The target is 50S ribosomal protein L23 from Archaea, a component of the large ribosomal subunit; the sequence used here may cover just one domain.

Target sequence: MVSNKKYKGSKHVLSMKSLIPSHREKRRYLLLKGKDLKKNFTNAIKEFVGILGLSEASPMWVKENIVSVNRKSLDKVKASLAIYSEKIELIKVSGTLKSLN

The site is mostly helical. One stretch runs from K46 to G53, with G50 in a loop, and another supplies D75, K76, A79, A82, I83 and the loop residue Y84. The binder is an antibody Fv.

Starting design: VH: EVQLQESGPSLVKPSQTLSLTCSVTGDSDTSDWWSWIRKFPGNKLEYMGYIVNIGITLYHPSLKSRISITRDTSKNQYYLQLNSVTTEDTATYYCARGGLEYWGQGTSVTVSS VL: DIVLTQSPATLSVTPGDSVSLSCRASQSIGDALHWYQQKSHESPRLLIKYTSDRLSGIPSRFSGSGSGTDFTLSINSVETEDFGMYFCQQNVVEIRTFGGGTKLEIK

Predicted complex (target, then binder):
């Protein structure tokens, strides 16, 4: 959704102001601790909110123990980690990577 | 292992509120995600909604004006309220843990005059 | 809205037969399809997650396959304890939906 898509195709749409970045999704960076983090983090979110919810969170790994997600998904991502059968500890959350000290 | 037990009335009159309790006992991995599902006559299953431990809820859109799912953390109990019931709410009601890997025994509810 | 259509509605077999139960999704759901069994007077039991991941304790005669929109639950050599209802469930969106079920009954 949005964001592209749709866009997709199309959506062409596309009044030309769509090229300015004024509506970029804000990110939150999560410092994690746990076993097999990329697999378990992804599975935790997928299990709780489904494939669509995982896509909306749009996780992007910066390091093996740091991942970013869309801000709008943060509450459900945190809930996903808390309820998952494999322990994934959320150490710190920040709006910027630099602030994760 | 985890045991789930639904309780509540088996007969409710139209326009009344259906109130059910899910009691959780046994060896718990502290799952904080609890769902309600109902099975209509004819074997149709409907996911009604969930609550997670910190109070986030989600409800099926068709029930959103009538449903409430709540929790009492001190009793490890989870509650379903469904307001303004009609005969179409006649079903077996289940509570389930997490991604629906553990279901309670179910409780049969008839809505009738 | 993701609709799951199960077929056949009823499948009558003799113990020892091998059978396949179909679940078809109205749009692609990747591998996010789970299978449940519900015997008479019991609650649903999760058999298989994500198309083919059989849960611990589920007999190896149960297997799942498929992707996208077309999914199959296979039971090799049906045993008398296997008769009952089978449901598929999608895990694409938070409001889960289930198929209408296939009744597996003795011939």
């Amino acid at each position: 959704m949005v964001s592209n898509k749709k866009y997709k195709g199309s959506k062409h749409v596309l009044s030309m102001k769509s090229l300015i970045p004024s509506h970029r999704e804000k990110r939150r960076y999560l410092l994690l601790k746990g076993k097999d983090l990329k697999k378990n983090f992804t599975n935790a979110i997928k299990e709780f909110v489904g494939i669509l919810g995982l896509s909306e969170a749009s996780p992007m790994w910066v390091k093996e123990n740091i991942v970013s997600v869309n801000r709008k998904s943060l509450d459900k991502v945190k809930a996903s980690l808390a309820i998952y059968s494999e322990k994934i500890e959320l150490i710190k959350v920040s709006g910027t990577l630099k602030s994760l000290n | 292992e985890v045991q789930l037990q639904e309780s509540g009335p088996s007969l409710v009159k139209p326009s009344q509120t259906l109130s059910l309790t899910c009691s959780v006992t046994g060896d718990s991995d502290t799952s904080d995600w609890w769902s309600w599902i109902r099975k209509f006559p004819g074997n149709k299953l409907e996911y009604m909604g969930y609550i997670v431990n910190i109070g986030i809820t989600l409800y099926h859109p068709s029930l959103k004006s009538r449903i409430s799912i709540t929790r009492d953390t001190s009793k490890n109990q989870y509650y379903l309220q469904l307001n303004s019931v009609t005969t179409e709410d006649t079903a077996t009601y289940y509570c389930a843990r997490g991604g629906l890997e553990y279901w309670g025994q179910g409780t049969s509810v008839t809505v009738s005059s | 809205d993701i609709v799951l259509t199960q077929s056949p509605a009823t499948l009558s077999v003799t113990p020892g037969d091998s059978v396949s139960l179909s679940c078809r999704a109205s749009q692609s759901i990747g591998d996010a399809l789970h299978w449940y069994q519900q015997k008479s007077h019991e609650s649903p039991r999760l058999l298989i997650k994500y198309t083919s991941d059989r849960l611990s304790g589920i007999p190896s005669r149960f297997s799942g396959s498929g992707s996208g929109t077309d999914f199959t639950l296979s039971i090799n050599s049906v045993e008398t304890e296997d008769f009952g209802m089978y449901f598929c469930q999608q895990n694409v969106v938070e409001i889960r939906t289930f198929g209408g079920g296939t009744k597996l009954e003795i011939k």

Binder residues are marked VH or VL, and numbering is sequential along each chain rather than by an antibody scheme. All structures and binding changes here are a computational model's predictions, not observations. Each mutant is built on the current lead, the best design so far, and compared with it.

## Mutant 1: VL Y50A

The VL Y50A mutant and the starting design bind the target about equally. True or false?

Prediction: False; it binds far worse. VL Y50, in CDR-L2, packs against target K46, and with alanine the model finds no reliable complex. An aromatic ring can cover the long hydrocarbon stem of a lysine, which a methyl group probably cannot reach. The starting design stays.

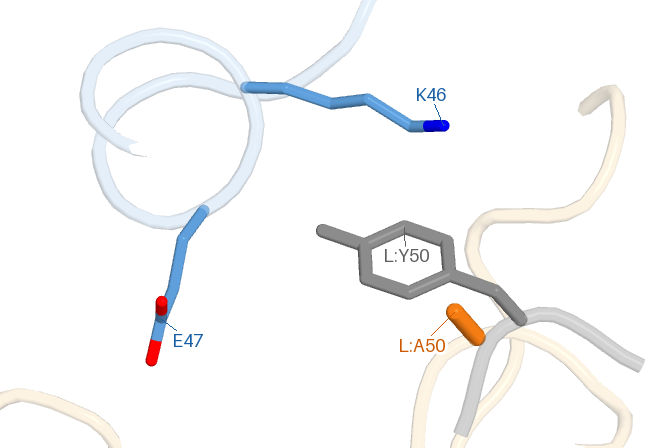
VL Y50A beside target K46 and E47, with the old side chain in gray, the new one in orange and target residues in blue. Dashes in these pictures mark polar contacts in a single prediction; the text goes by what most predictions agree on, which may be fewer bonds.

## Mutant 2: VH I56F / VL K49R

Is VH I56F / VL K49R a better binder, a worse one, or equivalent?

Prediction: A worse binder. In CDR-H2, VH I56 only grazes target D75, whereas phenylalanine rests against D75, K76 and A79. At framework position VL 49, arginine keeps the lysine's salt bridge to target E47. However, VH W33 loses its packing on E47. The added contact evidently does not pay for the pair, though this mutant alone cannot show which swap is costly. Neither is kept.

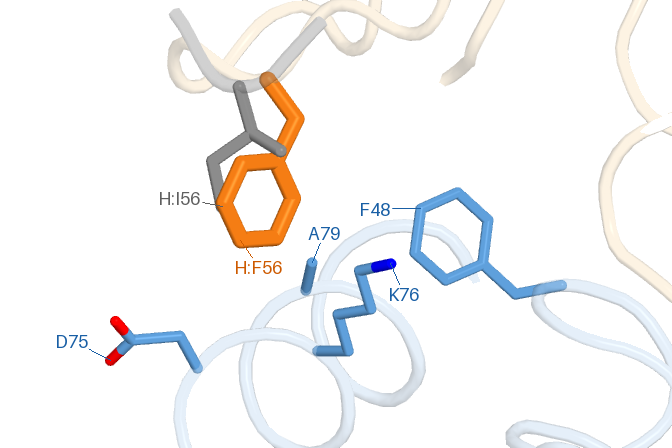
VH I56F with target F48, D75, K76 and A79.

## Mutant 3: VH W33Y / VL E94Q

Only mutants that improve binding are worth keeping. Does VH W33Y / VL E94Q qualify?

Prediction: It doesn't; binding falls sharply. VH W33, in CDR-H1, spreads across target E47, F48 and I83. VL E94, in CDR-L3, packs against target V49 and K76 and forms a salt bridge with the latter. The mutant cannot be placed with confidence. Both swaps look conservative, but tyrosine offers less ring surface and glutamine has no charge, so either could be responsible.

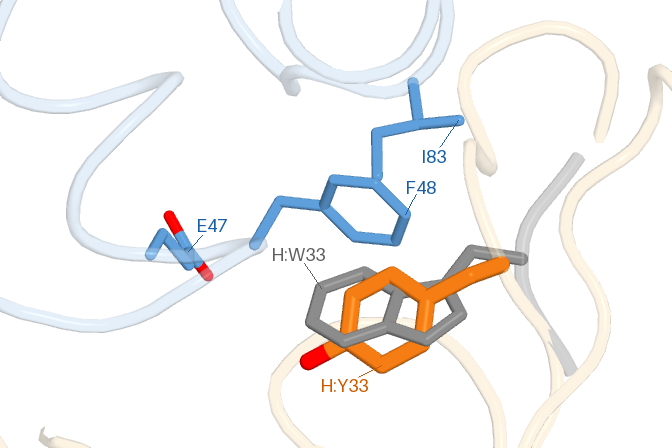
VH W33Y with target E47, F48 and I83, the mutant overlaid on the earlier design's pose.

## Mutant 4: VL D31Y/V92D

Relative to the current lead, would VL D31Y/V92D raise or lower binding?

Prediction: Lower it, most likely by a lot. VL D31, in CDR-L1, forms a salt bridge with target K46, while VL V92, in CDR-L3, hydrogen-bonds backbone to backbone with target I51 and L52. No dependable binding mode emerges for the mutant. It gives up a charge pair and puts a carboxylate near hydrophobic side chains, where shedding water is likely to be costly.

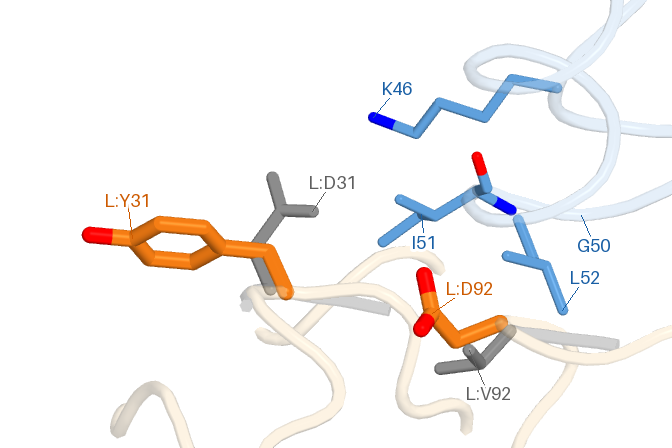
VL V92D and D31Y with target K46, G50, I51 and L52, the mutant overlaid on the earlier design's pose.

## Mutant 5: VL D31Y/N91H

VL D31Y/N91H and the current lead bind about equally. True or false?

Prediction: True, about equally. VL Y31 makes no lasting contact, so the salt bridge to target K46 is gone. In CDR-L3, histidine at VL 91 trades asparagine's hydrogen bonds to the backbone of target K46 and E47 for one to G50, packs against E47 and G50, and keeps the backbone pairing with I51. Elsewhere, VH W33 and VL R96 let go of target E47, and VL E94 stops packing on K76.

Gains and losses may cancel, and the lead is unchanged. Since VL D31Y is tolerated here, VL V92D becomes the likelier problem in mutant 4.

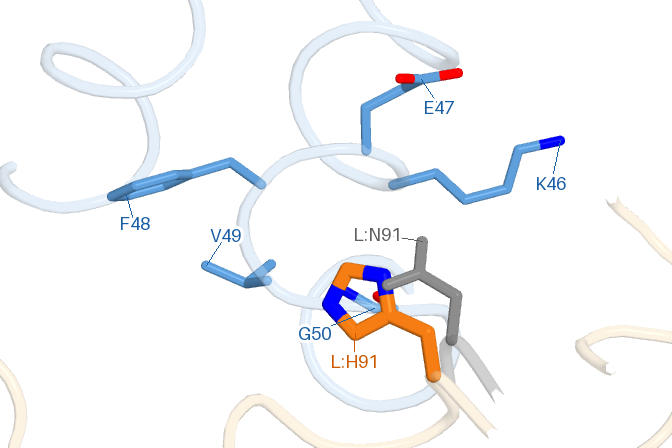
VL N91H with target residues K46 through G50.

## Mutant 6: VH W33R / VL N91F

How does VH W33R / VL N91F rate: better, worse or equivalent?

Prediction: A much worse binder. The model cannot settle on a complex. Arginine puts a flexible, charged side chain where VH W33 covers hydrophobic target F48 and I83. Phenylalanine at VL 91, unlike asparagine or histidine, has no side-chain group to hydrogen-bond with the target backbone. Both are plausible liabilities, and their shares cannot be separated.

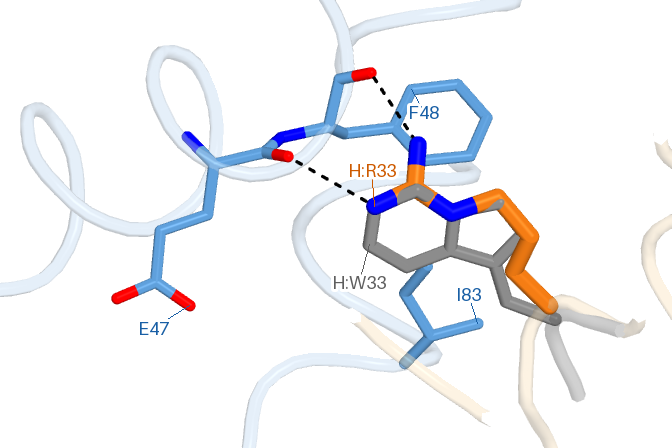
VH W33R with target E47, F48 and I83.

## Mutant 7: VH D32A / VL E94V

If the bar is improved binding, does VH D32A / VL E94V clear it?

Prediction: It doesn't; binding drops steeply. VH D32, in CDR-H1, only brushes target A82 and I83, so alanine removes little direct contact. Valine at VL 94, however, cannot form the salt bridge to target K76. That makes it the stronger suspect, although the mutant's placement is too uncertain to inspect.

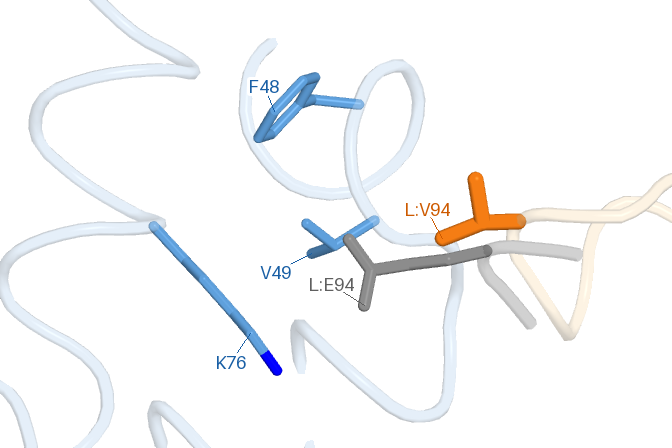
VL E94V with target F48, V49 and K76.

## Mutant 8: VL N91D/R96L

Would VL N91D/R96L be expected to raise or lower binding?

Prediction: Lower it, most likely by a wide margin. In the lead, these CDR-L3 residues hydrogen-bond to the target backbone, VL N91 at K46 and E47, and VL R96 at E47 and F48. Carbonyls near the end of a helix welcome donors, and neither aspartate nor leucine offers one in its side chain. That may explain why no convincing complex is found, without singling out either swap.

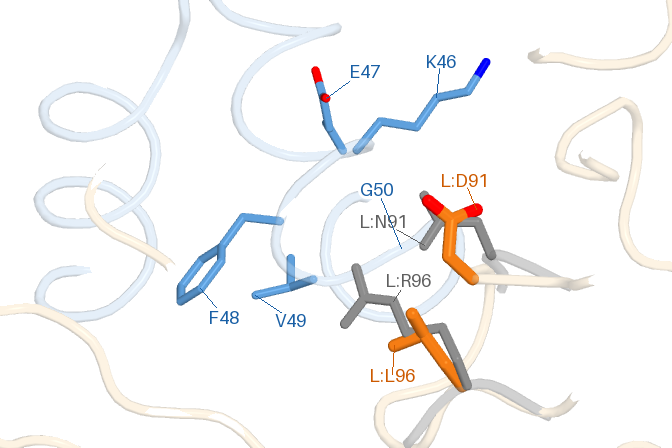
VL N91D and R96L with target K46 through G50, the mutant overlaid on the earlier design's pose.

## Mutant 9: VL E94V

VL E94V on its own binds about as well as the current lead. True or false?

Prediction: False; it binds far worse. This swap is enough to leave the model without a trustworthy pose, so mutant 7 needs no further explanation. Valine could in principle pack against target V49, but it is shorter than glutamate and uncharged. The pairing with target K76 is probably what it cannot replace.

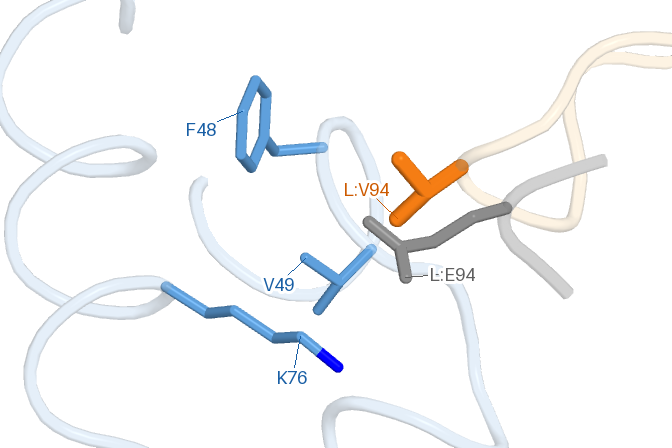
VL E94V beside target F48, V49 and K76.

## Mutant 10: VH Y50K / VL E94K

Is VH Y50K / VL E94K better, worse or equivalent as a binder?

Prediction: Much worse. VH Y50, in CDR-H2, packs against target F48, and lysine takes away that aromatic partner. At VL 94, lysine would put a positive charge beside target K76, turning attraction into repulsion. The mutant has no well-defined docking, and because VL 94 is already sensitive, it says little about VH 50 itself.

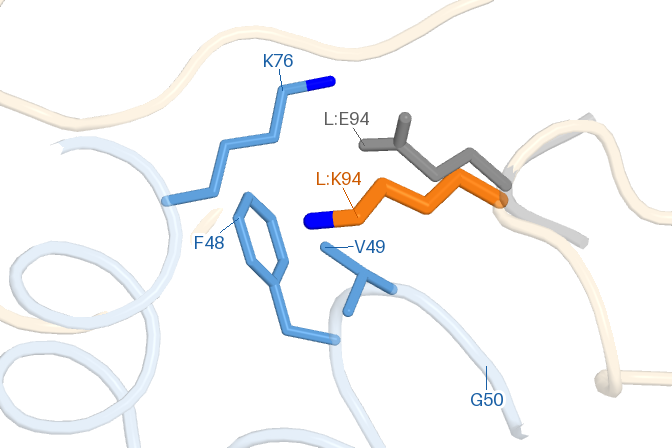
VL E94K with target F48, V49, G50 and K76, the mutant overlaid on the earlier design's pose.

## Mutant 11: VL K49R

Does VL K49R alone earn a place by improving binding?

Prediction: It doesn't; binding goes down heavily. Arginine keeps the charge with which VL K49 pairs with target E47, yet no reliable complex results. Its broader tip may fit poorly. This points to the same swap as a burden in mutant 2, but the contacts do not explain why it keeps the salt bridge and costs less alongside VH I56F.

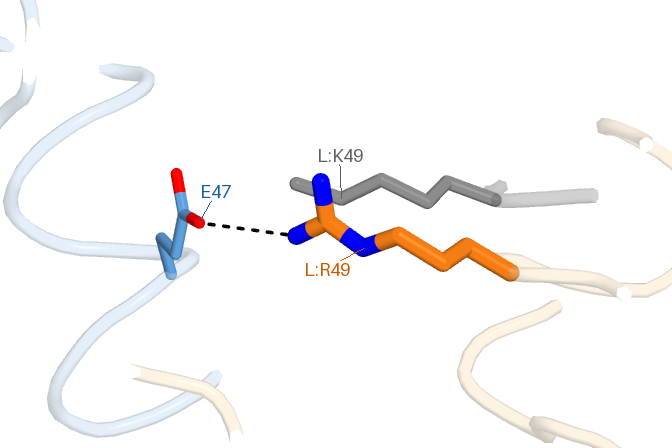
VL K49R with target E47.

## Mutant 12: VL V92Y

Relative to the current lead, would VL V92Y raise or lower binding?

Prediction: Raise it, most likely. Tyrosine preserves valine's backbone hydrogen bonds with target I51 and L52, and now packs against both residues as well. The ring probably covers hydrophobic surface that valine leaves open, a job for which the aspartate of mutant 4 is poorly suited. This mutant becomes the current lead.

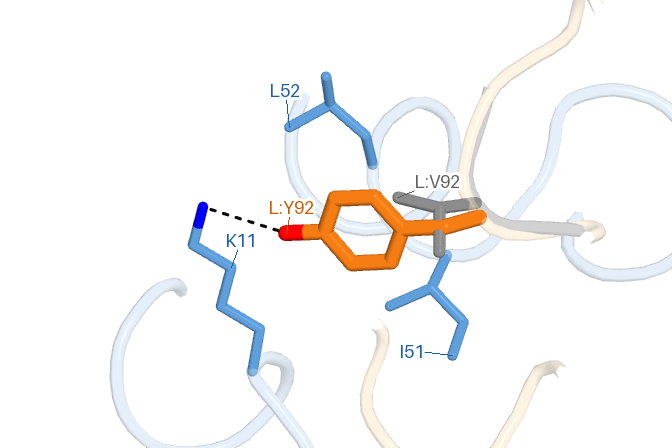
VL V92Y with target K11, I51 and L52, the old binder overlaid on the new pose.

## Mutant 13: VH D32S/I56M

VH D32S/I56M and the current lead bind about equally. True or false?

Prediction: False; the mutant binds better. Serine at VH 32 skims target I83, just as aspartate does. VH I56 only brushes target D75, K76 and A79, whereas methionine packs against them and reaches F48, though VH W33 loses its packing on E47.

A flexible, unbranched side chain may follow this surface better than isoleucine or the rigid phenylalanine of mutant 2. Removing the charge at VH 32 could also help, and neither swap is tested alone. Both join VL V92Y in the lead.

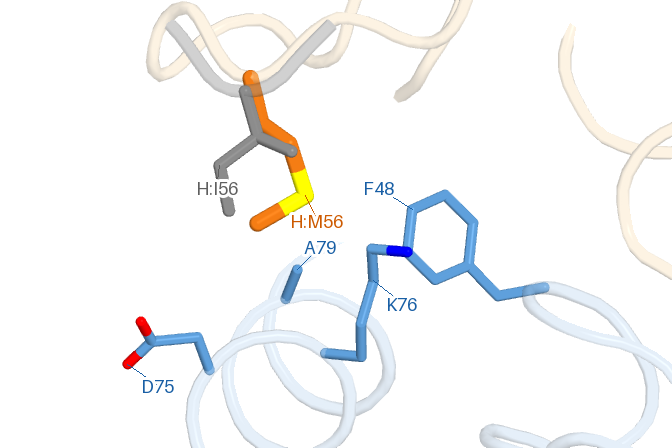
VH I56M with target F48, D75, K76 and A79.

## Mutant 14: VH S32A / VL E94R

Is VH S32A / VL E94R a better, worse or equivalent binder?

Prediction: A far worse one. VH S32 has only a glancing contact with target I83 to lose. VL E94 still packs on target V49 and pairs with K76, and arginine would set like charges together. The model offers no firm pose. The charge reversal is the likelier cause, in keeping with the other swaps at VL 94, and the lead stands.

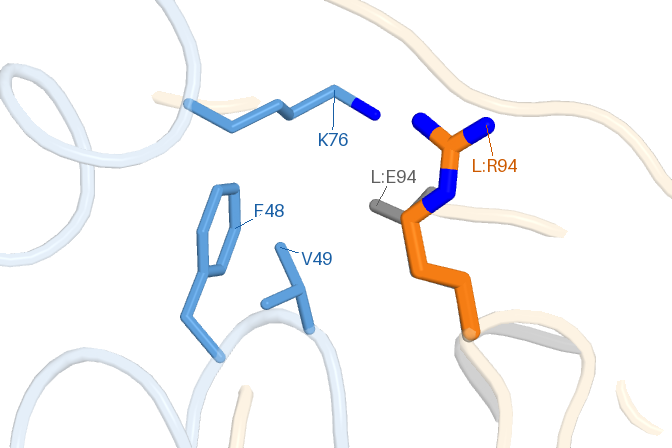
VL E94R with target F48, V49 and K76, the mutant overlaid on the earlier design's pose.

## Mutant 15: VH V52L / VL A32G

Only improved binding counts. Does VH V52L / VL A32G qualify?

Prediction: It qualifies; binding goes up. In CDR-H2, VH V52 packs on target F48, and the longer leucine reaches I83 too. In CDR-L1, glycine at VL 32 reduces alanine's packing on target I51 to a light touch. VH W33 regains its contact with target E47, and VH E101 no longer sits close to that like charge, while VL N91 loses its hydrogen bond to the E47 backbone.

Fuller hydrophobic packing and less repulsion may outweigh the losses, but the credit belongs to the pair. Both swaps are kept.

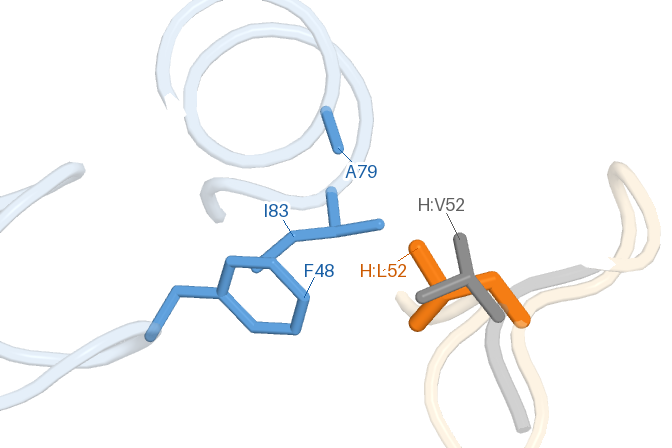
VH V52L with target F48, A79 and I83.

## The resulting design

Mutant 15 is the best design overall, carrying VH D32S/V52L/I56M and VL A32G/V92Y. It is predicted to bind far better than the start, with a confidently modelled interface.

Final design: VH: EVQLQESGPSLVKPSQTLSLTCSVTGDSDTSSWWSWIRKFPGNKLEYMGYILNIGMTLYHPSLKSRISITRDTSKNQYYLQLNSVTTEDTATYYCARGGLEYWGQGTSVTVSS VL: DIVLTQSPATLSVTPGDSVSLSCRASQSIGDGLHWYQQKSHESPRLLIKYTSDRLSGIPSRFSGSGSGTDFTLSINSVETEDFGMYFCQQNYVEIRTFGGGTKLEIK

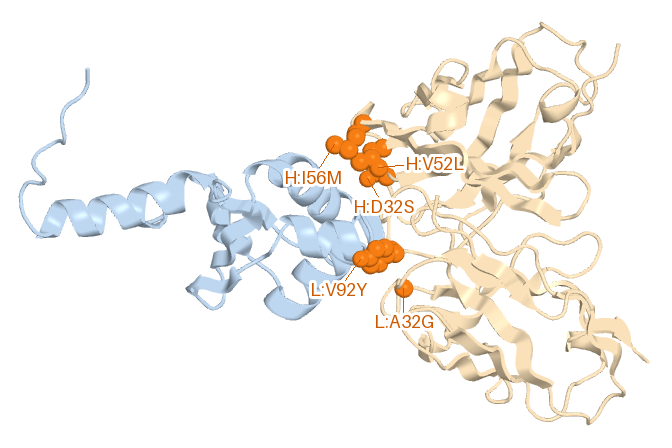
The whole final complex, with the target in pale blue, the binder in pale orange and side chains that differ from the start as orange spheres.

## What this target wants from a binder

The predictions favor generous cover for the target's hydrophobic surface. Target F48 is met by the aromatic VH W33 and Y50 and by the aliphatic VH L52 and M56, with these residues collectively extending to target A79 and I83. Target I51 and L52 suit an aromatic ring at VL 92 that preserves the backbone pairing, with VL V93 also against L52.

Around that core, the predictions favor glutamate at VL 94 for target K76, lysine at VL 49 for E47, and tyrosine at VL 50 against K46. Hydrogen-bond donors at VL 91 and 96 appear to suit the target backbone. The salt bridge from VL D31 seems more negotiable, at least alongside VL N91H.

The clearest swaps to avoid are VL Y50A, K49R and E94V, each predicted to weaken binding greatly on its own. Paired swaps also argue, less directly, against other neutral or positive residues at VL 94, replacing VH W33, an acid at VL 92, and removing the donors at VL 91 and 96. The modelled gains all come from mutants that add hydrophobic packing while leaving the salt bridges in place.